Engineer: The target is a YbjN domain-containing protein from Gleimia hominis, possibly just one domain of it. Its sequence is MSVKEVTKPRVNKVLKELNVDPIAAEDGSLVAQYVDALISVSVEEHSVIVSTVWRGLFRERADVDKLLPFVNSLNEMFATGRVVATEDKEKSMIVIQSLPIATGLTDSQLKASLQAMLVTSSQLCDEAAARFPHLITWKKD

The starting binder is an 81-residue minibinder: NRRRRRQELRFEIALIERIIKLWEQYAEASEKKLEKKAEKSGDSEELRRELERMKAGNKEQIDHYKNILEELKEEEEELEQ

Predicted complex (target, then binder):
């Protein structure tokens, strides 16, 4: 097993193996729907950044008021990545995760790392769905 | 602190603008793919209904983030005075 540079084509191939079907965005990132979220995967010089935008929309005051405490509780539970509530009215949940790739990764290291990041995204989306089940207005597919 | 808030706003605006662009590009690609699938199936009513649901859901997401962006830009304008 050889250590190889982490490239966008390698990441794209692994994402497809993990049942994620991305498109190439104009900014060079790979974008897909995954579980209850839109995900963006950016292959940067020193890292791979995975952003997960949960599809639940926080519009009612009762929901908005609960989002920041919920996000803070998730950040206390998870050591990797960062859950961010957007802007001062707390209207969306975004998960940001980073994977260092300085010297490269073997194929199995890359797949295991990306799989772990997707599992974290899915777990956080499941926590959100459990906390705000009334915001689930779409089908999972 | 006014200076800190301005820096935070610029960062948040850039993030939301990026999310809008990603949603728009994903929506266009996914809707086009499903539309082509419906054409090959010879006017399948199930696929046409799925397409309309997808379009509505994608629009709802995009509109939400555009509203957030508008609010952020209004605050930025106020702080620049």
């Amino acid at each position: 097993m050889s250590v190889k540079e982490v490239t966008k084509p390698r990441v794209n191939k692994v994402l497809k193996e993990l049942n994620v079907d991305p498109i190439a965005a104009e900014d060079g990132s790979l974008v897909a729907q995954y579980v209850d979220a839109l995900i963006s995967v950016s292959v940067e010089e020193h890292s791979v950044i995975v952003s997960t935008v949960w599809r639940g929309l926080f519009r009612e005051r009762a929901d908005v008021d609960k989002l920041l405490p919920f996000v803070n509780s998730l950040n206390e539970m998870f050591a990797t990545g960062r859950v961010v509530a957007t802007e001062d009215k707390e209207k969306s949940m975004i998960v940001i995760q980073s994977l260092p790739i300085a010297t490269g990764l073997t194929d199995s290291q890359l797949k295991a790392s990306l799989q772990a990041m997707l599992v974290t995204s899915s777990q956080l989306c499941d926590e959100a769905a459990a906390r705000f089940p009334h915001l689930i207005t779409w089908k999972k597919d | 602190n006014r200076r800190r808030r301005r820096q935070e706003l610029r960062f948040e605006i850039a993030l939301i603008e990026r999310i809008i662009k990603l949603w728009e590009q994903y929506a266009e690609a996914s809707e086009k793919k499903l539309e082509k699938k419906a054409e090959k199936s010879g006017d399948s009513e199930e696929l046409r209904r799925e397409l309309e649901r997808m379009k509505a859901g994608n629009k709802e997401q995009i509109d939400h983030y555009k509203n957030i962006l508008e609010e952020l830009k209004e605050e930025e304008e106020e702080l620049e005075q």

What is the site like?

Analyst: The binder lays two helices across the target's strands and loops. The strands offer nonpolar side chains, including Ile23, Val31, Leu38, Val53 and Ile94, interspersed with serines. Around them lie charged loop residues such as Asp27, Arg55, Glu87 and Asp88. All structures and outcomes here are computed, not measured. Each mutant of the binder is compared with the reference, meaning the best design so far.

Engineer: Is the p.Trp23Met mutant worse at binding than the starting design?

Analyst: No, it is predicted to be equivalent, so the reference stays. The binder's Trp23, on the first helix, rests against target Leu38 and Arg55. Methionine keeps only Leu38, but binder Asn58 and Gln61 form new hydrogen bonds to Arg55, which may compensate.

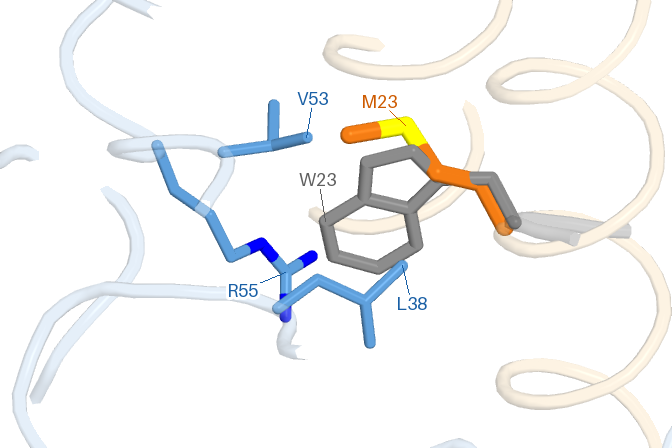
Position 23 in p.Trp23Met, with the old side chain gray, the new one orange, and target Leu38, Val53 and Arg55 blue. These views use one predicted model apiece and draw its polar contacts as dashes; the text follows the consensus of the predictions, so the two can differ.

Engineer: Would p.Glu12Thr, p.Leu22Ile and p.Trp23Asp together hurt the binder's grip?

Analyst: Yes, they are expected to weaken it. On the first helix, Thr12 trades contact with target Glu87 for a hydrogen bond to Asp88, Ile22 adds target Leu38 to Val31, and Asp23 forms a salt bridge with target Arg55. But the binder shifts, and its Gln25 lets go of target Ala25 and the Glu26 backbone. The new polar pairs apparently do not repay the lost fit.

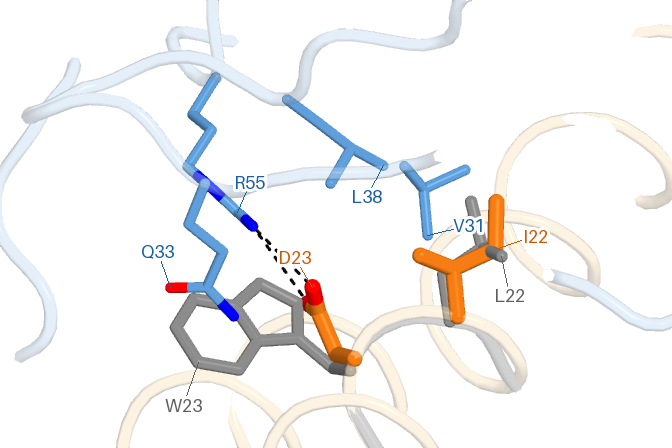
The p.Leu22Ile and p.Trp23Asp mutations near target Val31, Leu38 and Arg55, with the old binder overlaid on the new pose.

Engineer: Does p.Glu12Val give better affinity?

Analyst: No, predicted affinity is poorer. The binder's Glu12 lies against target Glu87, whereas valine finds no lasting partner. Its short, branched side chain probably cannot span the gap.

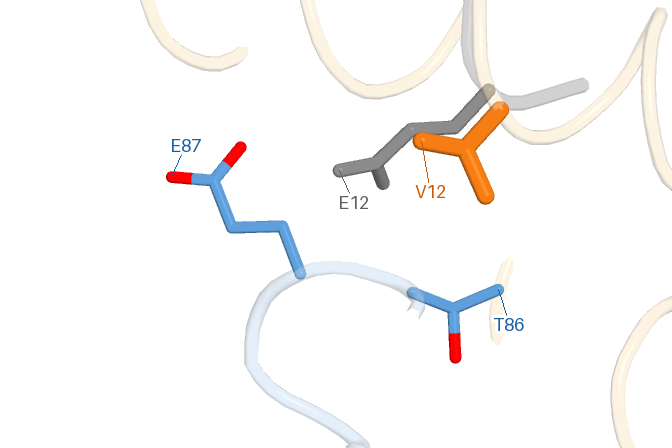
The p.Glu12Val mutation beside target Thr86 and Glu87.

Engineer: Does combining p.Trp23Gln, p.Ala29Leu and p.Glu50Arg sacrifice binding strength?

Analyst: Yes, a great deal in the prediction. Binder Gln23 keeps target Leu38 but loses Arg55, Leu29 meets target Ile23 as alanine does, and position 50, on the second helix, stays off the interface. Binder Gln61 also loses target Leu57. A polar replacement for tryptophan may cover this patch poorly, but no mutation is isolated.

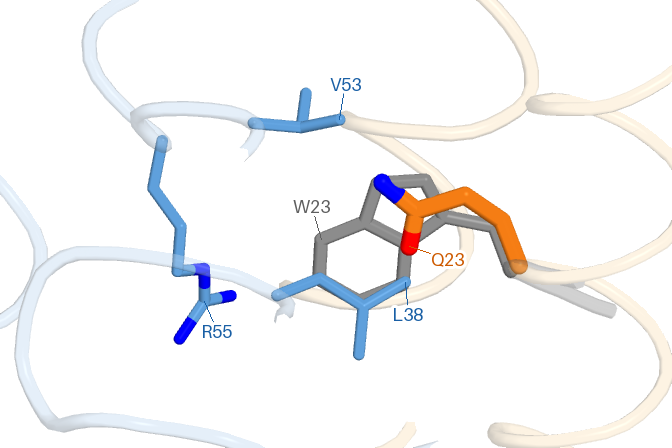
The p.Trp23Gln mutation with target Leu38, Val53 and Arg55.

Engineer: Is a mutant with p.Tyr26Phe, p.Tyr65Asp and p.Leu72Gly a worse binder?

Analyst: Yes, it is predicted to be far worse, and cannot be placed reliably on the target. In the reference, Tyr26 on the first helix spreads over target Ile23, Val31, Ala32, Gln33 and Leu38. On the second, Tyr65 covers target Val53 and Ser92, while Leu72 has no stable partner. A charge beside Val53 or a helix-loosening glycine could each contribute.

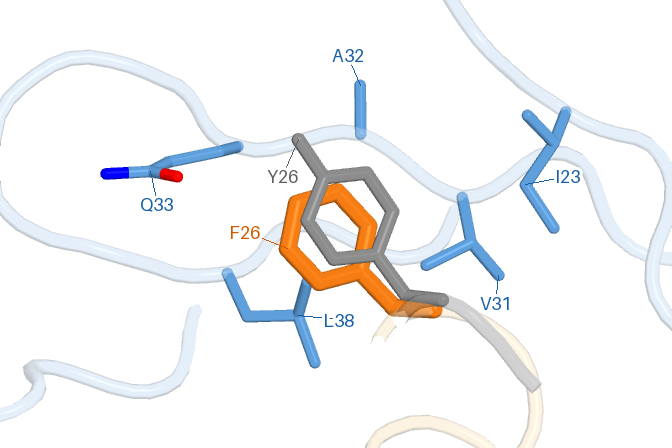
The p.Tyr26Phe mutation among target Ile23, Val31, Ala32, Gln33 and Leu38.

Engineer: Would p.Glu8His hurt the grip?

Analyst: No, it is expected to improve it, and this mutant becomes the reference. Neither residue at this spot early in the first helix touches the target consistently, so contacts do not explain the gain. Removing a negative charge near the target's acidic loop may help.

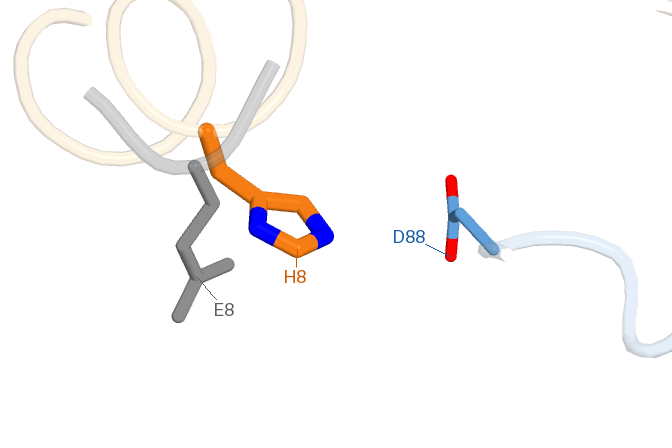
The p.Glu8His mutation and target Asp88.

Engineer: Do p.Glu12Gln, p.Gln25Glu and p.Lys33Arg together give better affinity?

Analyst: No, the computed affinity is far poorer. Gln12 sheds the reference's repulsion with target Glu87 and Asp88, but also its backbone hydrogen bond to Asp88, and only grazes target Val84 to Thr86. Binder Glu25 keeps glutamine's contacts while putting a negative charge beside target Glu26. Arg33 loses lysine's salt bridge to target Asp21. Even conservative-looking swaps can upset charge pairing.

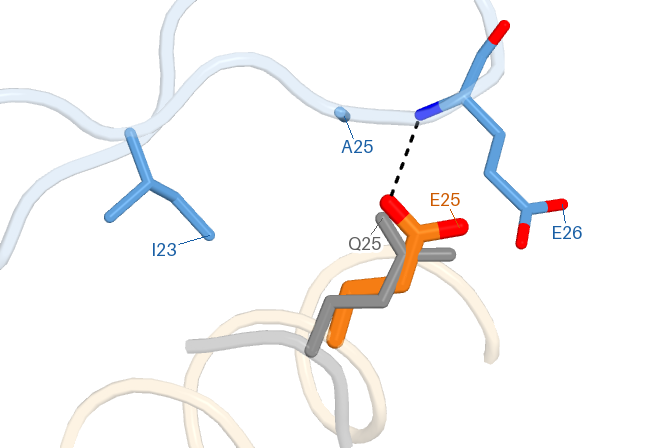
The p.Gln25Glu mutation near target Ile23, Ala25 and Glu26.

Engineer: Is strength sacrificed with p.Arg18Lys, p.Gln61Asn and p.Glu71Thr?

Analyst: Yes, heavily by prediction, and no dependable binding position emerges. In the reference, Arg18 pairs with target Asp27 and hydrogen-bonds to Ser40 and Ser42. On the second helix, Gln61 bonds to the backbone of target Arg55, and Glu71 pairs with target Lys91. Every replacement is shorter, and lysine lacks arginine's broad bonding tip, so several links may fail together.

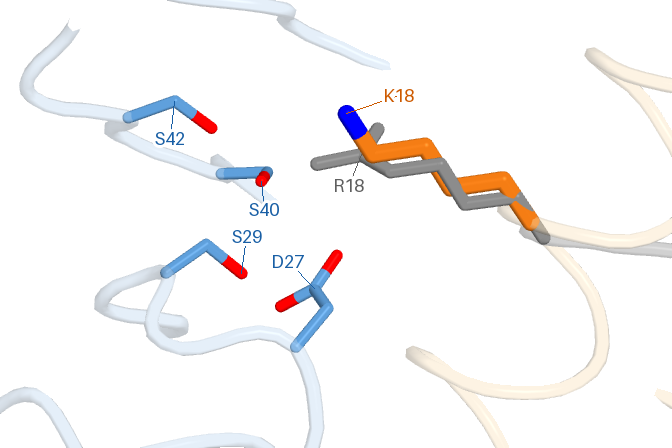
The p.Arg18Lys mutation with target Asp27, Ser29, Ser40 and Ser42.

Engineer: Is the p.Leu22His mutant worse at binding?

Analyst: No, it is predicted to be better, and becomes the reference, keeping His8. Leucine touches only target Val31. Histidine preserves that contact and hydrogen-bonds to target Asp27 and Ser40, while binder Arg18 gives up Ser40. A ring with polar nitrogens seems well suited to this border between nonpolar and polar surface.

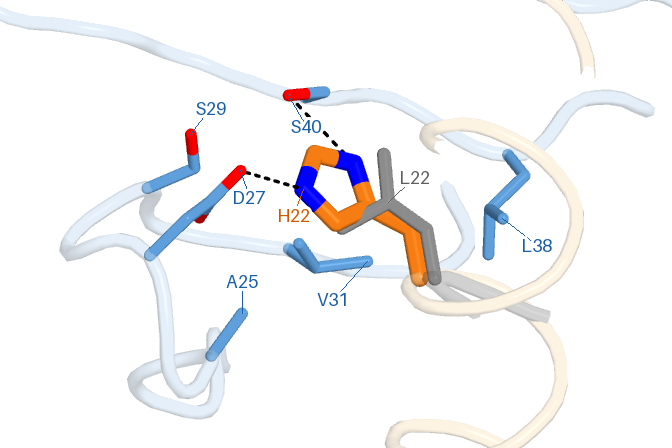
The p.Leu22His mutation among target Asp27, Val31 and Ser40.

Engineer: Would p.Leu72Tyr hurt the grip?

Analyst: No, binding is expected to hold steady, so the reference stays. Binder Leu72 now leans on target Asp88. Tyrosine instead meets target Lys89 and hydrogen-bonds to the Glu87 backbone. Losses elsewhere, including the salt bridge from binder Arg5 to Glu87, may cancel the benefit.

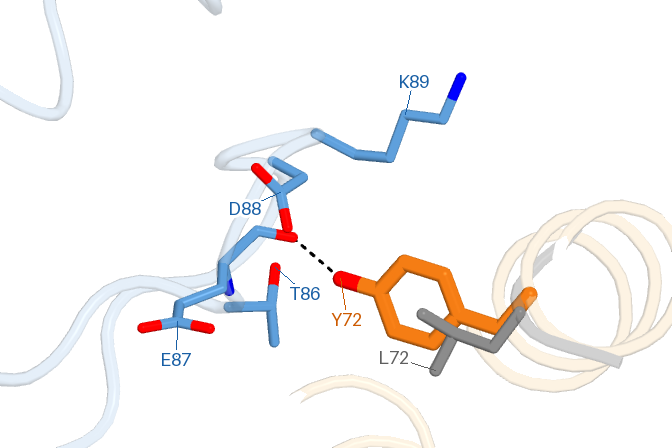
The p.Leu72Tyr mutation beside target Thr86, Glu87, Asp88 and Lys89.

Engineer: Does p.Glu77Ala give better affinity?

Analyst: No, predicted affinity is about equal, and the mutation is not kept. This position near the end of the second helix has no steady partner with either side chain, which fits the indifference.

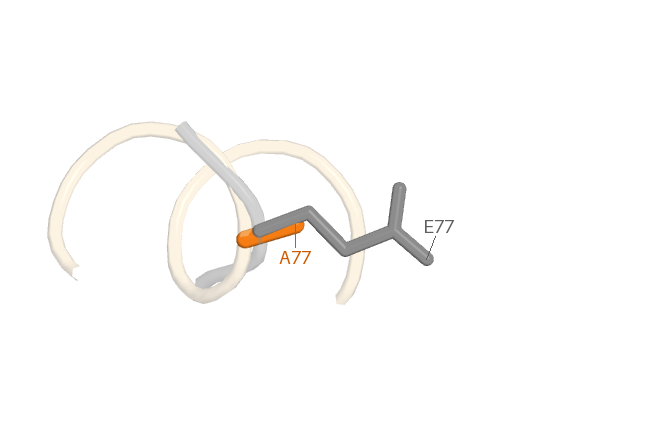
The p.Glu77Ala mutation, with no target residue near enough to draw.

Engineer: Does p.His64Ala sacrifice strength?

Analyst: Yes, modelled strength falls. The binder's His64, on the second helix, sits against target Leu57, Arg59 and Glu90, and hydrogen-bonds to Glu90, Ser92 and the Lys91 backbone. Alanine retains only Leu57. The histidine appears to bridge two target loops, which a methyl group cannot do.

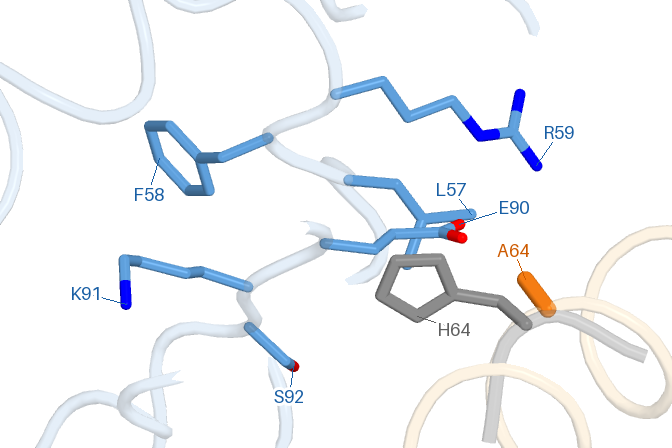
The p.His64Ala mutation with target Leu57, Arg59, Glu90, Lys91 and Ser92.

Engineer: Is a mutant carrying p.Gln25Val, p.Tyr26Phe and p.His64Asn worse?

Analyst: Yes, far worse in the prediction. Binder Val25 touches target Ile23 but abandons Ala25 and the hydrogen bonds to Glu26. Phe26 keeps much of tyrosine's footprint, minus target Val31. Asn64, although polar, holds only target Leu57, just like alanine. Both helices lose hydrogen bonds, though the blame cannot be apportioned.

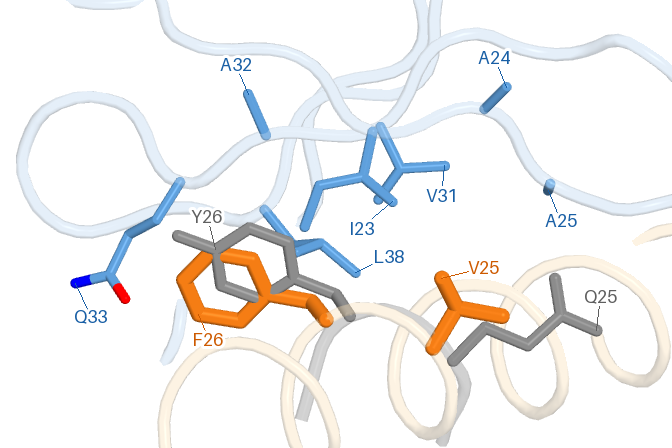
The p.Tyr26Phe and p.Gln25Val mutations near target Ile23, Ala25, Val31, Gln33 and Leu38.

Engineer: Would p.Glu71Asp hurt the grip?

Analyst: No, predicted binding holds steady, and the reference is unchanged. Binder Glu71 now lies near the like charge of target Asp88. Aspartate comes into contact with that residue but carries the same charge, so the repulsion presumably remains.

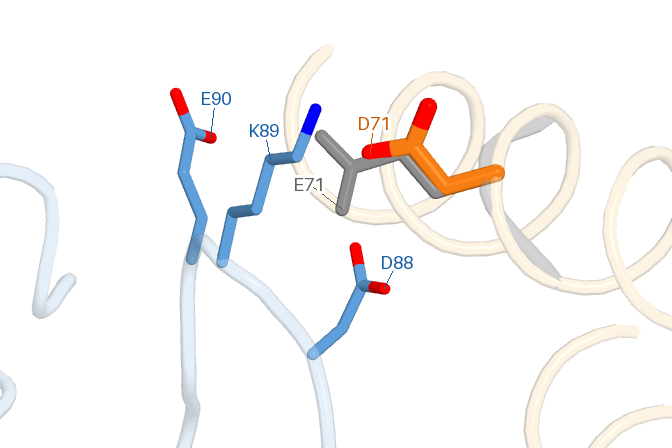
The p.Glu71Asp mutation beside target Asp88, Lys89 and Glu90.

Engineer: Does p.Asn67Lys give better affinity?

Analyst: No, computed affinity is about equal, so it is not adopted. Asn67, on the second helix, only brushes target Glu90. Lysine could in principle pair with that acid, but settles on no partner, and binder His64 loses its own hold on Glu90.

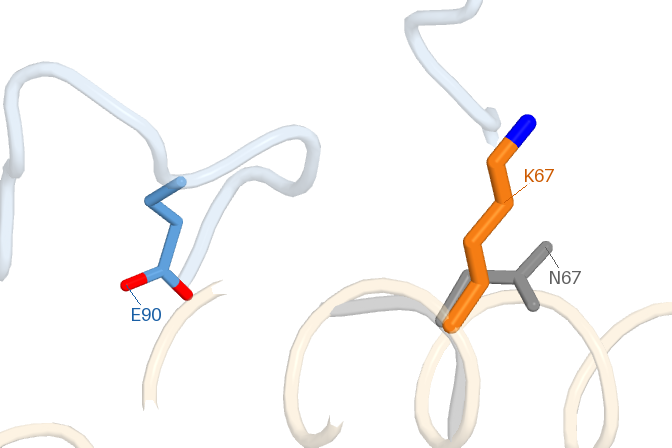
The p.Asn67Lys mutation and target Glu90.

Engineer: Do p.Gln25Ile, p.Lys33His and p.Glu71Leu together sacrifice strength?

Analyst: Yes, predicted strength drops. Binder Ile25 lies on target Ile23 and Ala25 but cannot reproduce glutamine's bonds to Glu26. His33 loses the salt bridge to target Asp21. Leu71 removes the repulsion with target Asp88 yet gains no contact. The lost polar links probably outweigh that relief.

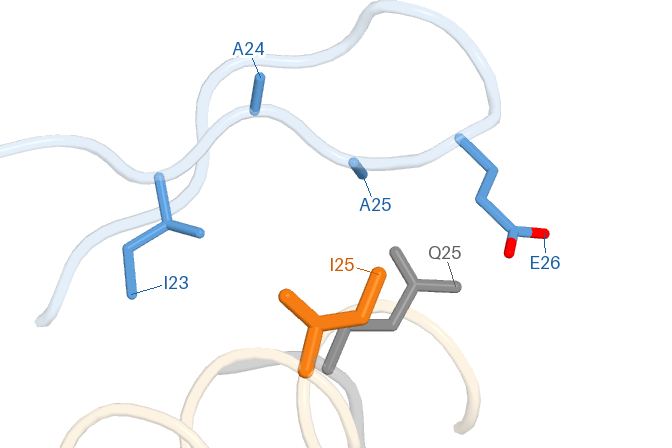
The p.Gln25Ile mutation with target Ile23, Ala25 and Glu26.

Engineer: Is the p.Leu72Ile mutant worse at binding?

Analyst: No, it is modelled as equivalent, and the reference stands. Isoleucine leaves target Asp88 and just skims Lys89, while binder Ile68 gains contact with target Lys91. Position 72 seems tolerant of different bulky side chains.

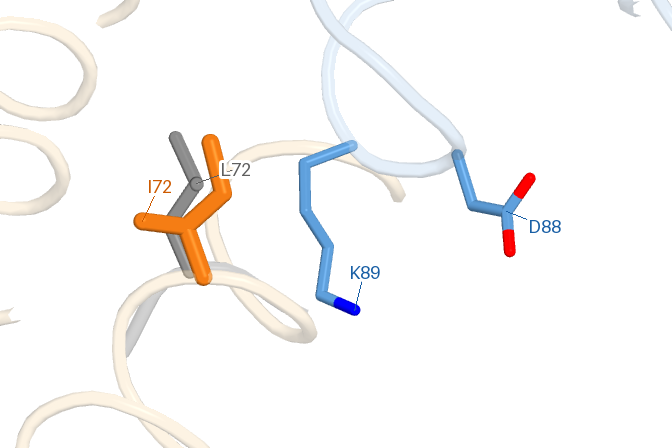
The p.Leu72Ile mutation near target Asp88 and Lys89.

Engineer: Would p.Glu12Met, p.Tyr65His and p.Leu72Tyr together hurt the grip?

Analyst: No, they are expected to improve it, and this mutant becomes the reference. Met12 replaces an acid close to target Glu87 with a long, neutral chain that reaches target Val84 and Thr86. His65 gives up target Val53 but keeps tyrosine's hydrogen bond to Ser92. Tyr72 moves from target Asp88 onto Thr86 and Glu87, bonding to the latter's backbone. Alone, p.Leu72Tyr is roughly neutral and the others are untested, so the credit belongs to the combination.

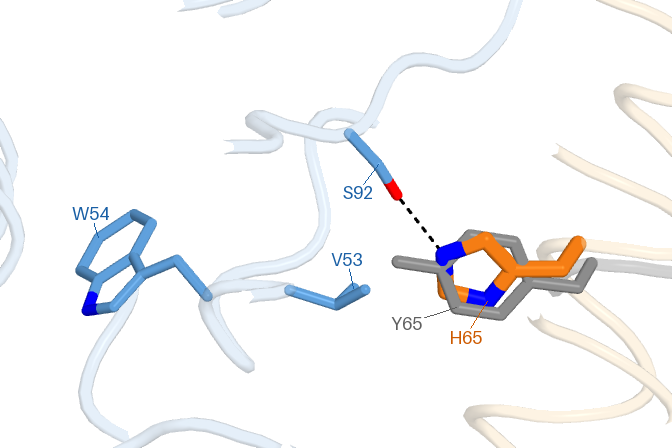
The p.Tyr65His mutation with target Val53, Trp54 and Ser92.

Engineer: Which design is best overall?

Analyst: That last one, carrying p.Glu8His, p.Glu12Met, p.Leu22His, p.Tyr65His and p.Leu72Tyr. It is predicted to bind far better than the start, with a confidently modelled interface. Its sequence is NRRRRRQHLRFMIALIERIIKHWEQYAEASEKKLEKKAEKSGDSEELRRELERMKAGNKEQIDHHKNILEEYKEEEEELEQ

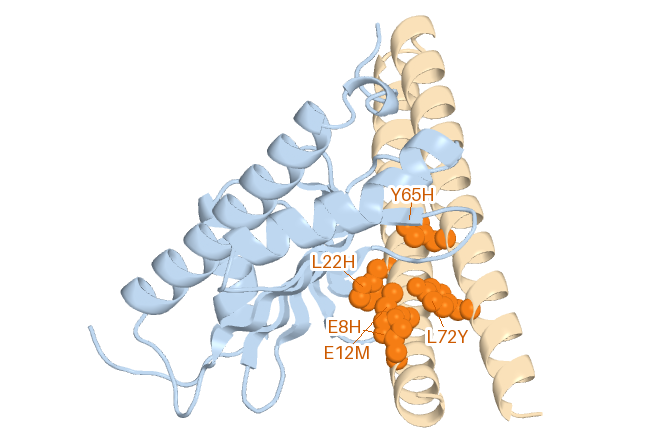
The final complex, with the target pale blue, the binder pale orange, and side chains that differ from the start as orange spheres.

Engineer: So what does this target want from a binder?

Analyst: The predictions favor nonpolar cover on the strands, edged with hydrogen bonds. Binder Leu15, Ile19, Trp23 and Tyr26 supply the cover, from target Ile94 and Ile96 across to Leu38 and Val31. Methionine also serves at 23. The clearest single-mutation evidence supports histidine at 22, bonding to target Asp27 and Ser40, and at 64, bridging toward target Glu90 and Ser92.

Binder Arg18, Gln25, Lys33 and Gln61 look worth keeping for their links to target Asp27, Glu26, Asp21 and Arg55 respectively, though they are only changed in groups. Near the target's acidic loop, the predictions favor histidine over glutamate at binder position 8. They also favor long, neutral Met12 in combination with His65 and Tyr72.

They disfavor valine at binder position 12 and alanine at 64. Less certainly, they disfavor polar replacements at 23, acidic or branched nonpolar residues at 25, and shortening the side chains that reach for the target's polar groups.